# Designing a minibinder for an arginine-rich surface

A surface crowded with arginine poses a chemical problem. Each side chain ends in a positive charge that can pair with an acid, but also has a greasy stalk that can be covered, and a binder must fit both. The target here was a DUF3293 domain-containing protein from a Xanthomonadales bacterium. All structures and binding effects below were computed rather than measured.

Target sequence: MNAIVRPVASREVELRRAFLGSRYQLQLAGEWLDLSLEESNRALLPWLSGDACWAVIGAVNPGARRYPERLNDRRHAALRARCRREGLVVWPARGMAADGSWVEAAWWLSCPDLRGIDHLACRFGQRAVIWGRGGGPAQLRGYPAFTAELDAK

Starting binder, 64 residues: MTDDELLDKYYDIFEEKLDEIEENGGFPTREQVANAVSFVIKSAPDRMVEEIAELFEDAFYQPV

In silico complex, binder last:
Amino acid sequence: MNAIVRPVASREVELRRAFLGSRYQLQLAGEWLDLSLEESNRALLPWLSGDACWAVIGAVNPGARRYPERLNDRRHAALRARCRREGLVVWPARGMAADGSWVEAAWWLSCPDLRGIDHLACRFGQRAVIWGRGGGPAQLRGYPAFTAELDAK
Amino acid sequence: MTDDELLDKYYDIFEEKLDEIEENGGFPTREQVANAVSFVIKSAPDRMVEEIAELFEDAFYQPV
Repeated sequence: MNAIVRPVASREVELRRAFLGSRYQLQLAGEWLDLSLEESNRALLPWLSGDACWAVIGAVNPGARRYPERLNDRRHAALRARCRREGLVVWPARGMAADGSWVEAAWWLSCPDLRGIDHLACRFGQRAVIWGRGGGPAQLRGYPAFTAELDAK
Repeated sequence: MTDDELLDKYYDIFEEKLDEIEENGGFPTREQVANAVSFVIKSAPDRMVEEIAELFEDAFYQPV
């Protein structure tokens, strides 16, 4: 057998924990609203059409790898511009460490379905997003999907 | 023009190429992304080629 190979699952577990342990916020009416992974997000309902999907999608640091700030700023602006060209609702958002050690700019946006969210997340190289439907709780979605998500059921 | 300003310019050109691909039908393939990076590299100074390839090409995942 070959040299020692680090299991893929341990890197996935670490990434999944990092995303699930983070805070995600939407700026609404000038104030930051926490988006819950455990409880309903009913404050979103006035801003959603029917049972639309929504997501917090970042464009910065694609592949969960640090990029020059200048390129991140351009990617951040490009994602918003793309959403506006498609006629999507898009508002400032952010992801942040629970302990406040980092903050990443992002966008909260709505799409009719997950296909649109997947397209945007993948186009901007994001390893994962949080998303929800209507006023439901946020859920983590990986690109590629986390192994635990594949083994569920 | 500084290297930072050149990198910004090349990134804008790269994004325009990707937008063209999407307007013509769907999500860019890895081959199409690599071709867009190659297009940018042809006009870039040699000292920037590795950085452009590293930063631009690995930024995409395929939808499921």

The binder's first helix ran along target R70, R74, R75, R82 and R123. Its third helix met the target loop around Y67, and its tail laid Y61 among target C122, G125, Q126, R127 and Y143. Each variant was built on the baseline, the best design up to that point.

## The first helix and its neighboring loop

The L18T form of the binder was predicted to grip the target about as tightly as the baseline. Leucine had rested against target R123, whereas the smaller threonine found no lasting partner. That contact seemed dispensable, though with no gain the baseline stayed.

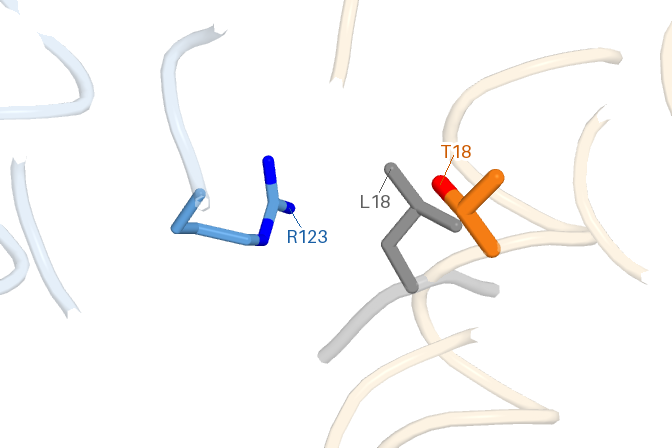
L18T beside target R123, with the old side chain in gray, the new one in orange and target residues in blue. These views use one predicted model apiece and draw its polar contacts as dashes; the text goes by what most predictions agree on, which may be fewer bonds.

For D8N+E15R+F27W, the bottom line was far poorer predicted binding, with no reliable placement on the target. Binder D8 and E15 had formed salt bridges with target R70 and R123, while F27 lay against H119, C122 and R123. Removing one acid and reversing another plausibly hurt on so positive a surface, but the bulkier tryptophan could also have contributed.

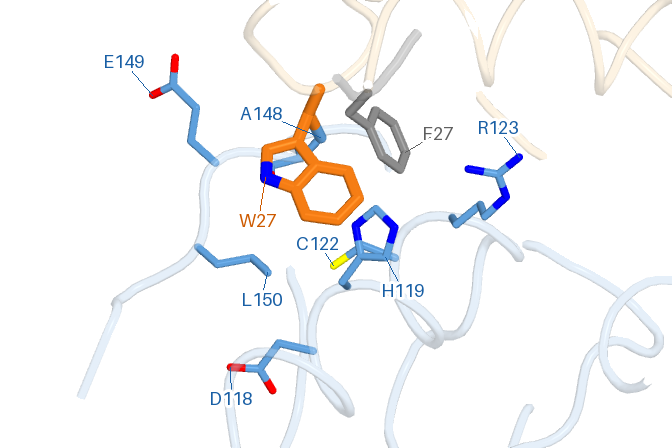
F27W with nearby target residues, including H119, C122 and R123.

## The third helix and the tail

With L55Q, recognition of the target was expected to continue essentially unaltered. In the binder's third helix, leucine had leaned on target Y67 and P68 and made a backbone hydrogen bond to Y67. Glutamine touched Y67 and L71 and made a backbone hydrogen bond with R75 instead, apparently an even trade. Leucine stayed.

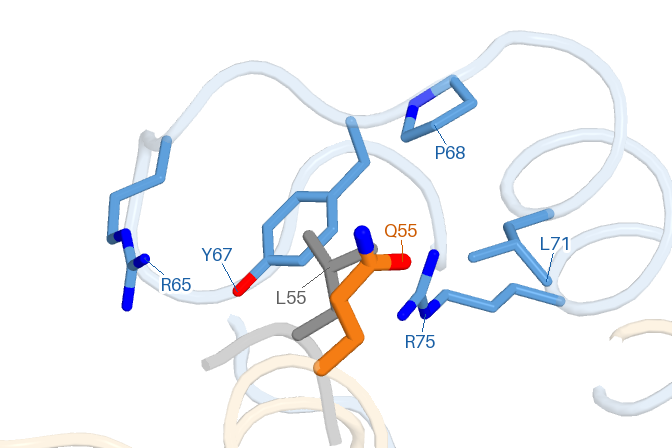
L55Q among target Y67, P68, L71 and R75.

The modelled interaction of E15S+F27L+Y61D lost strength against the baseline, and its pose was uncertain. Serine gave up the charge that paired with target R123, leucine replaced the loop's aromatic ring, and aspartate removed the tail's broadly packed tyrosine. Losing Y61 looked costly, but that change was never isolated.

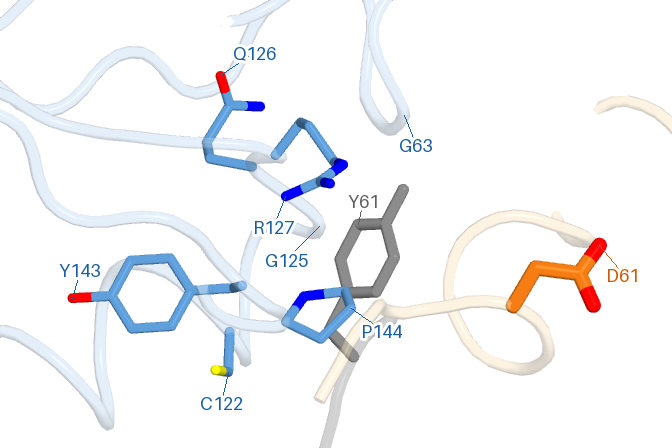
Y61D, laid onto the earlier design's pose, near target C122, G125, R127 and Y143.

The V64P form was predicted to hold the target more tightly. Valine, the binder's last residue, had made no consistent contact, while proline settled against target D118 and Y143. Its ring restricts the backbone, which may have steadied the tail where it could pack. V64P became the baseline.

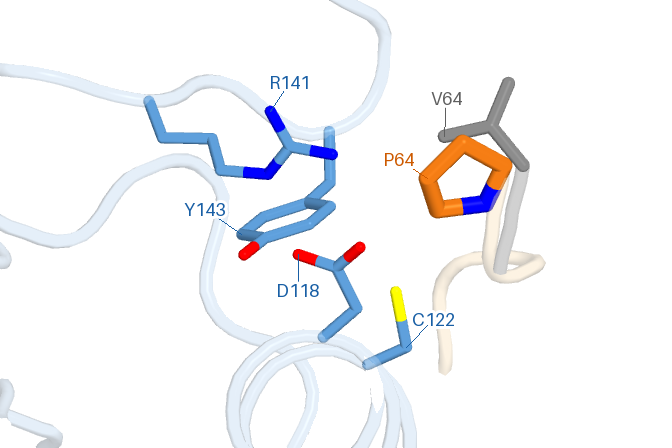
V64P near target D118, C122, R141 and Y143.

## Both ends of the interface

The computed verdict on D8Q+E22Y+P64W was poorer binding, without a dependable pose. Binder D8 had paired with target R70 and R74, and E22 with R82 and R123. Both charges disappeared just as a large tryptophan replaced the proline, so no single change could be blamed.

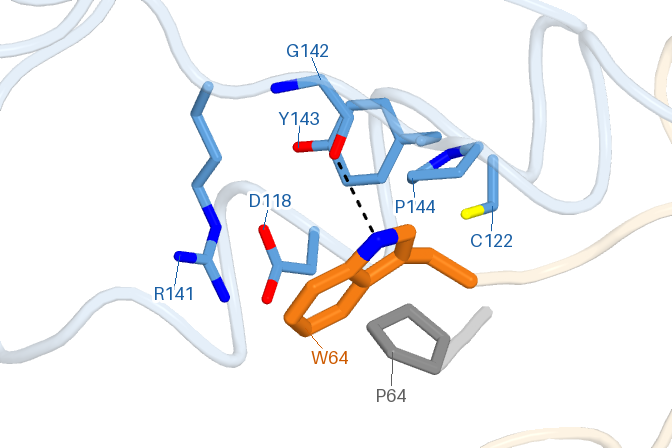
P64W near target D118, C122, R141 and Y143.

Under E15K+L55E+F56Y, recognition was predicted to deteriorate sharply, and no trustworthy complex emerged. Lysine put a positive charge where binder E15 had bridged target R75 and R123, making repulsion a reasonable suspect. However, the variant also charged the position beside target Y67 and P68 and added a hydroxyl to binder F56, which had only grazed Y67 and L71.

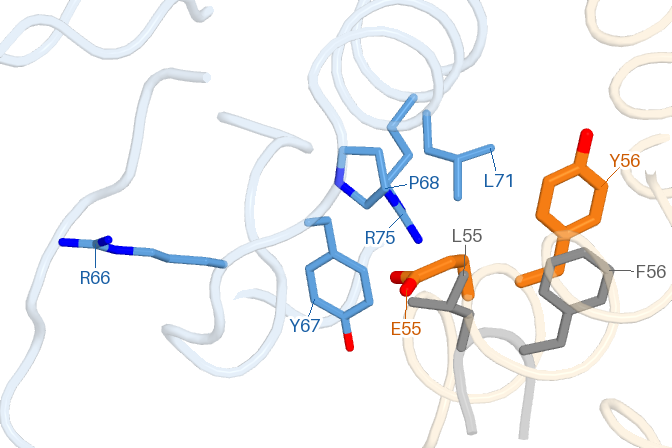
L55E and F56Y near target Y67, P68, L71 and R75.

The interaction made by L55Q+F56Y+Q62E was computed to be weaker than the baseline's. Binder Q55 still touched target Y67, but the backbone hydrogen bond and the P68 contact were gone. Binder Y56 had no stable partner, and E62, like the glutamine before it, merely brushed target C122. Since L55Q alone had been neutral on the earlier baseline, the other changes or the combination may have been responsible.

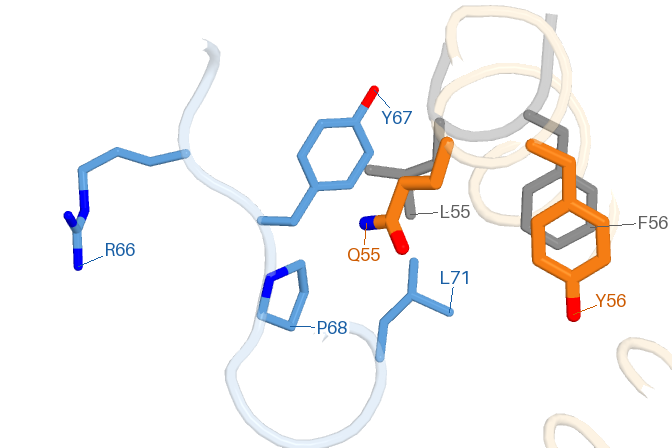
L55Q and F56Y near target R66, Y67, P68 and L71.

The P64R form was predicted to grip far less tightly, and could not be placed with confidence. Proline had fitted against target D118 and Y143. Although arginine might have paired with D118, it also brought flexibility and a positive charge close to target R141, either of which could have unsettled the tail.

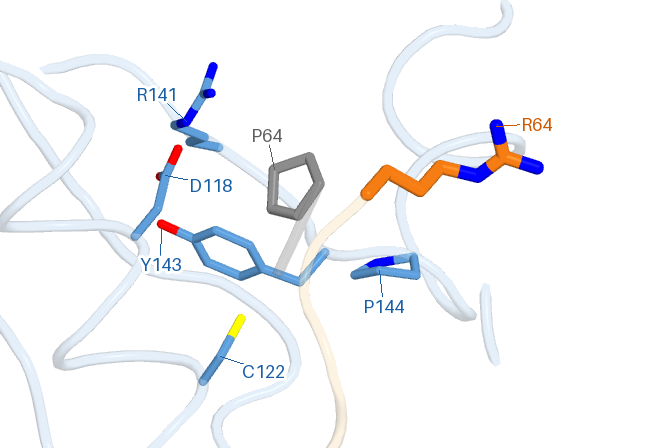
P64R near target D118, R141, Y143 and P144.

## Around target R123 and Y143

For D19E, the prediction came down to poorer binding. The first-helix aspartate had formed a salt bridge with target R123, but glutamate only skimmed R85, and binder E15 lost its bridge to target R75. The charge was unchanged, so the extra methylene probably carried the acid out of position.

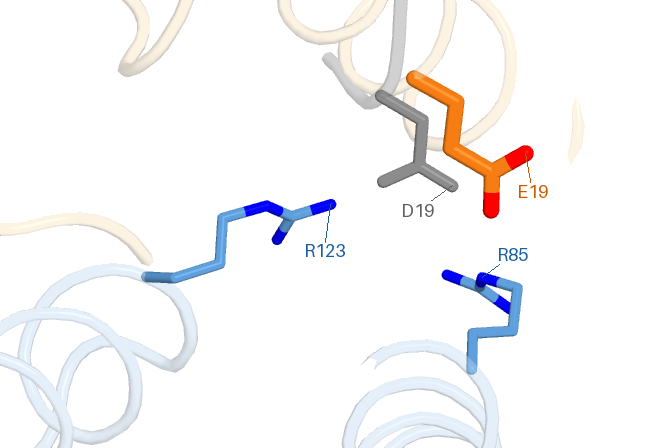
D19E with target R85 and R123.

With F27L, recognition was expected to decline. Phenylalanine had covered target C122 and R123, and leucine reached both, along with H119. Elsewhere, binder Y11 and E15 lost their polar links to target R75, and binder L55 lost its backbone hydrogen bond to target Y67. The local contacts did not explain the decline, though the flat ring may have seated the binder better.

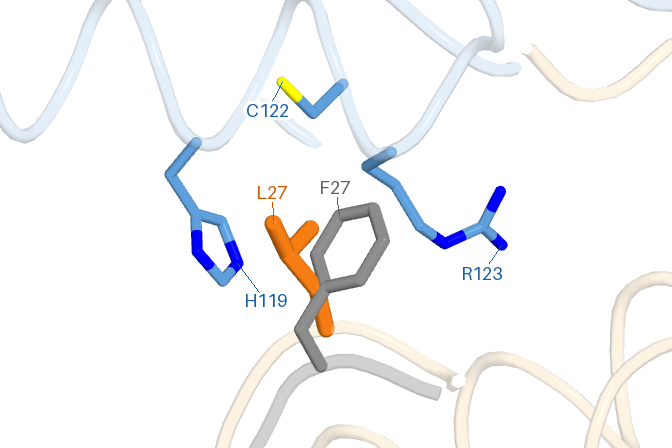
F27L against target H119, C122 and R123.

The predicted interaction of P64K fell short of the baseline's. Lysine abandoned proline's packing on target D118 and Y143 and scarcely reached P144, while binder Y61 stopped packing against target C122. Together with P64R, this suggested that long, positive side chains suited the end of the tail poorly.

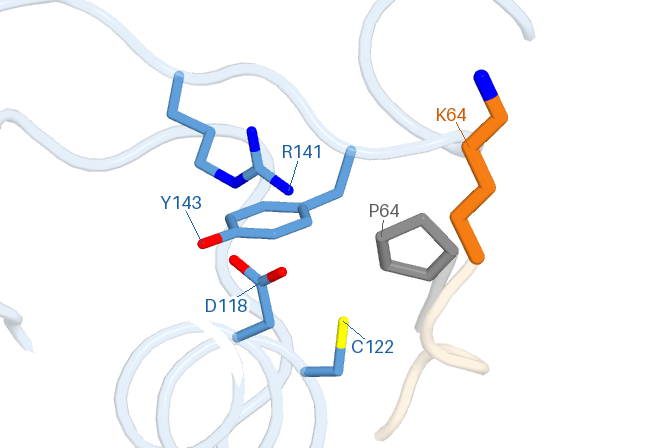
P64K near target D118, C122, R141 and Y143.

## The first helix along the arginines

The Y11W form had a looser predicted grip. Tyrosine had lain against target L71, R74 and R75 and hydrogen-bonded to R75. Tryptophan kept the L71 and R75 packing but lost the R74 contact and the hydrogen bond. Tyrosine's smaller, hydroxyl-bearing ring apparently fitted this partly greasy, partly charged spot better.

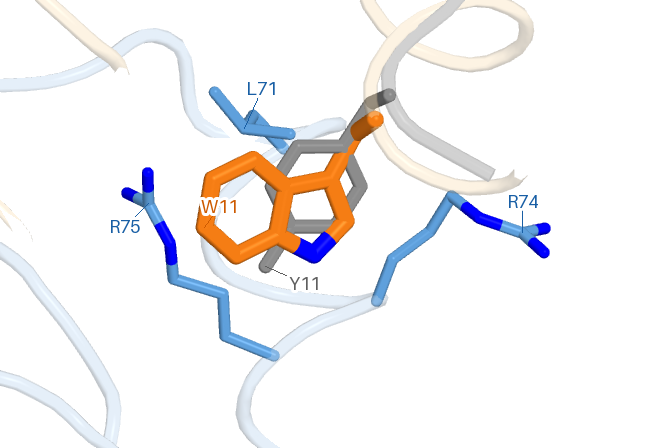
Y11W against target L71, R74 and R75.

The bottom line on E15D was greatly improved predicted binding. Glutamate had bridged target R75 and R123. In a shifted pose, aspartate paired with R82, R85 and R123 and made a backbone hydrogen bond with R123. Further along the helix, binder D4 and L7 gained contact with target R74. The shorter acid seemed to favor a better seating of the whole helix, and E15D joined V64P in the baseline.

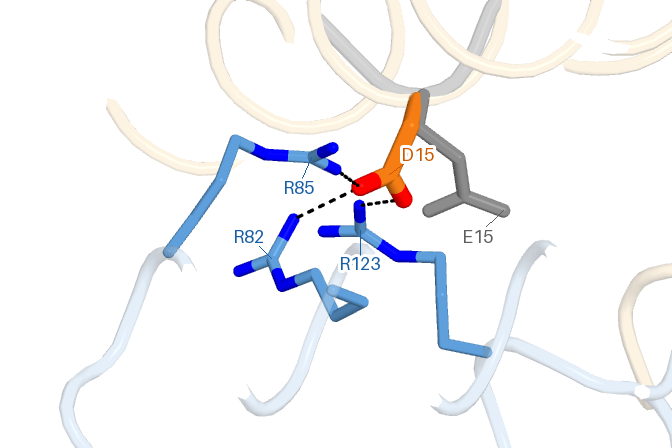
E15D with target R82, R85 and R123, the old binder laid onto the new pose.

With D4Q+D8I+F60W, recognition was predicted to improve, and the pose moved again. Binder D4 and D8 gave up their salt bridges. Q4 instead rested on target R70, and I8 nestled against R70, L71 and R74. In the tail, W60 only brushed target C122, R123 and G125, whereas phenylalanine had packed against R123. Covering the leucine and arginine stalks with isoleucine was a plausible benefit, but no change was tested alone. All three were carried forward.

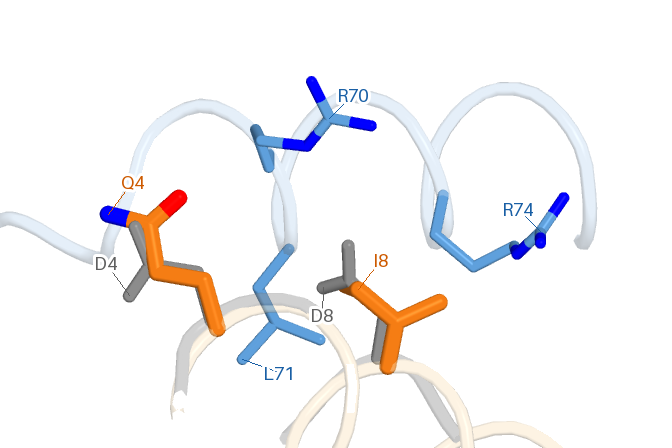
D8I and D4Q with target R70, L71 and R74, the old binder laid onto the new pose.

## The outer helices and the start of the tail

The modelled interaction of R30N+E57I+A59S lost strength against the baseline. Binder positions 30 and 57 had no lasting target contact before or after. S59 kept alanine's backbone hydrogen bond with target G125, but exchanged packing on target P62 for a hydrogen bond to R75. Binder E22 also lost its hydrogen bond to target H119. These exchanges may have mattered, as might effects within the binder itself.

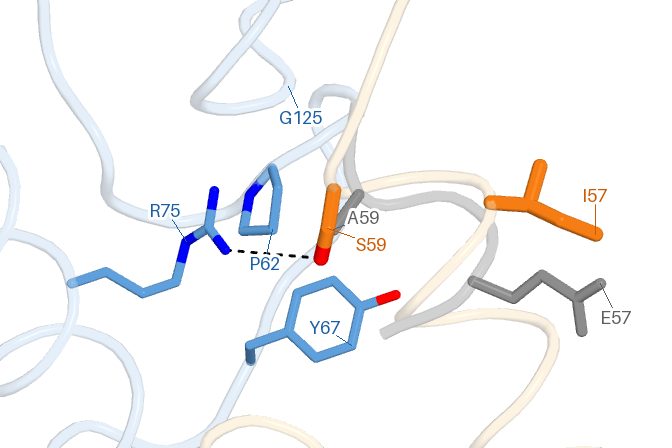
A59S and E57I with target P62, Y67, R75 and G125.

## The whole interface

The best design carried D4Q+D8I+E15D+F60W+V64P. It was predicted to bind far better than the starting binder, with a confidently modelled interface.

Final binder: MTDQELLIKYYDIFDEKLDEIEENGGFPTREQVANAVSFVIKSAPDRMVEEIAELFEDAWYQPP

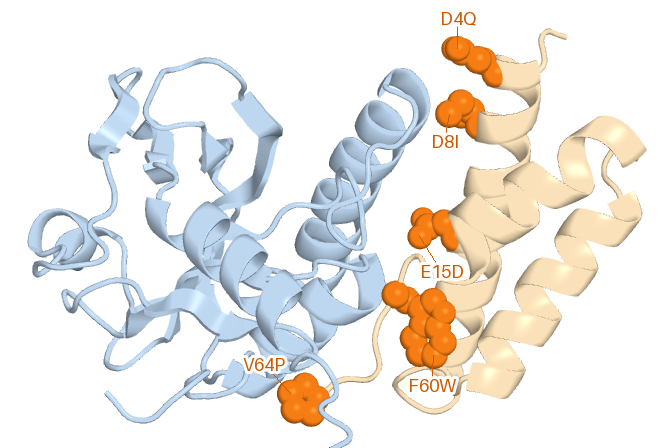
The final complex, with the target in pale blue, the binder in pale orange and side chains that differ from the start as orange spheres.

The predictions favored acids facing target R82, R85 and R123, with length mattering as well as charge. Aspartate beat glutamate at binder positions 15 and 19, and E22 completed that acidic stretch. Toward target R70, L71 and R74, the best design combined packing by binder Q4, I8 and Y11 with a salt bridge from D12, so not every arginine needed its own acid.

Tyrosine was preferred to tryptophan at binder position 11, and phenylalanine to leucine at 27, while positions 18 and 55 each tolerated a polar replacement. In the tail, binder A59 and Y61 supplied backbone hydrogen bonds to target G125 and C122, the Y61 ring packed broadly, and proline was favored at position 64, against target D118 and Y143. The predictions argued against lysine or arginine at 64 and, less conclusively because other changes came with them, against a positive charge at 15 or the loss of Y61.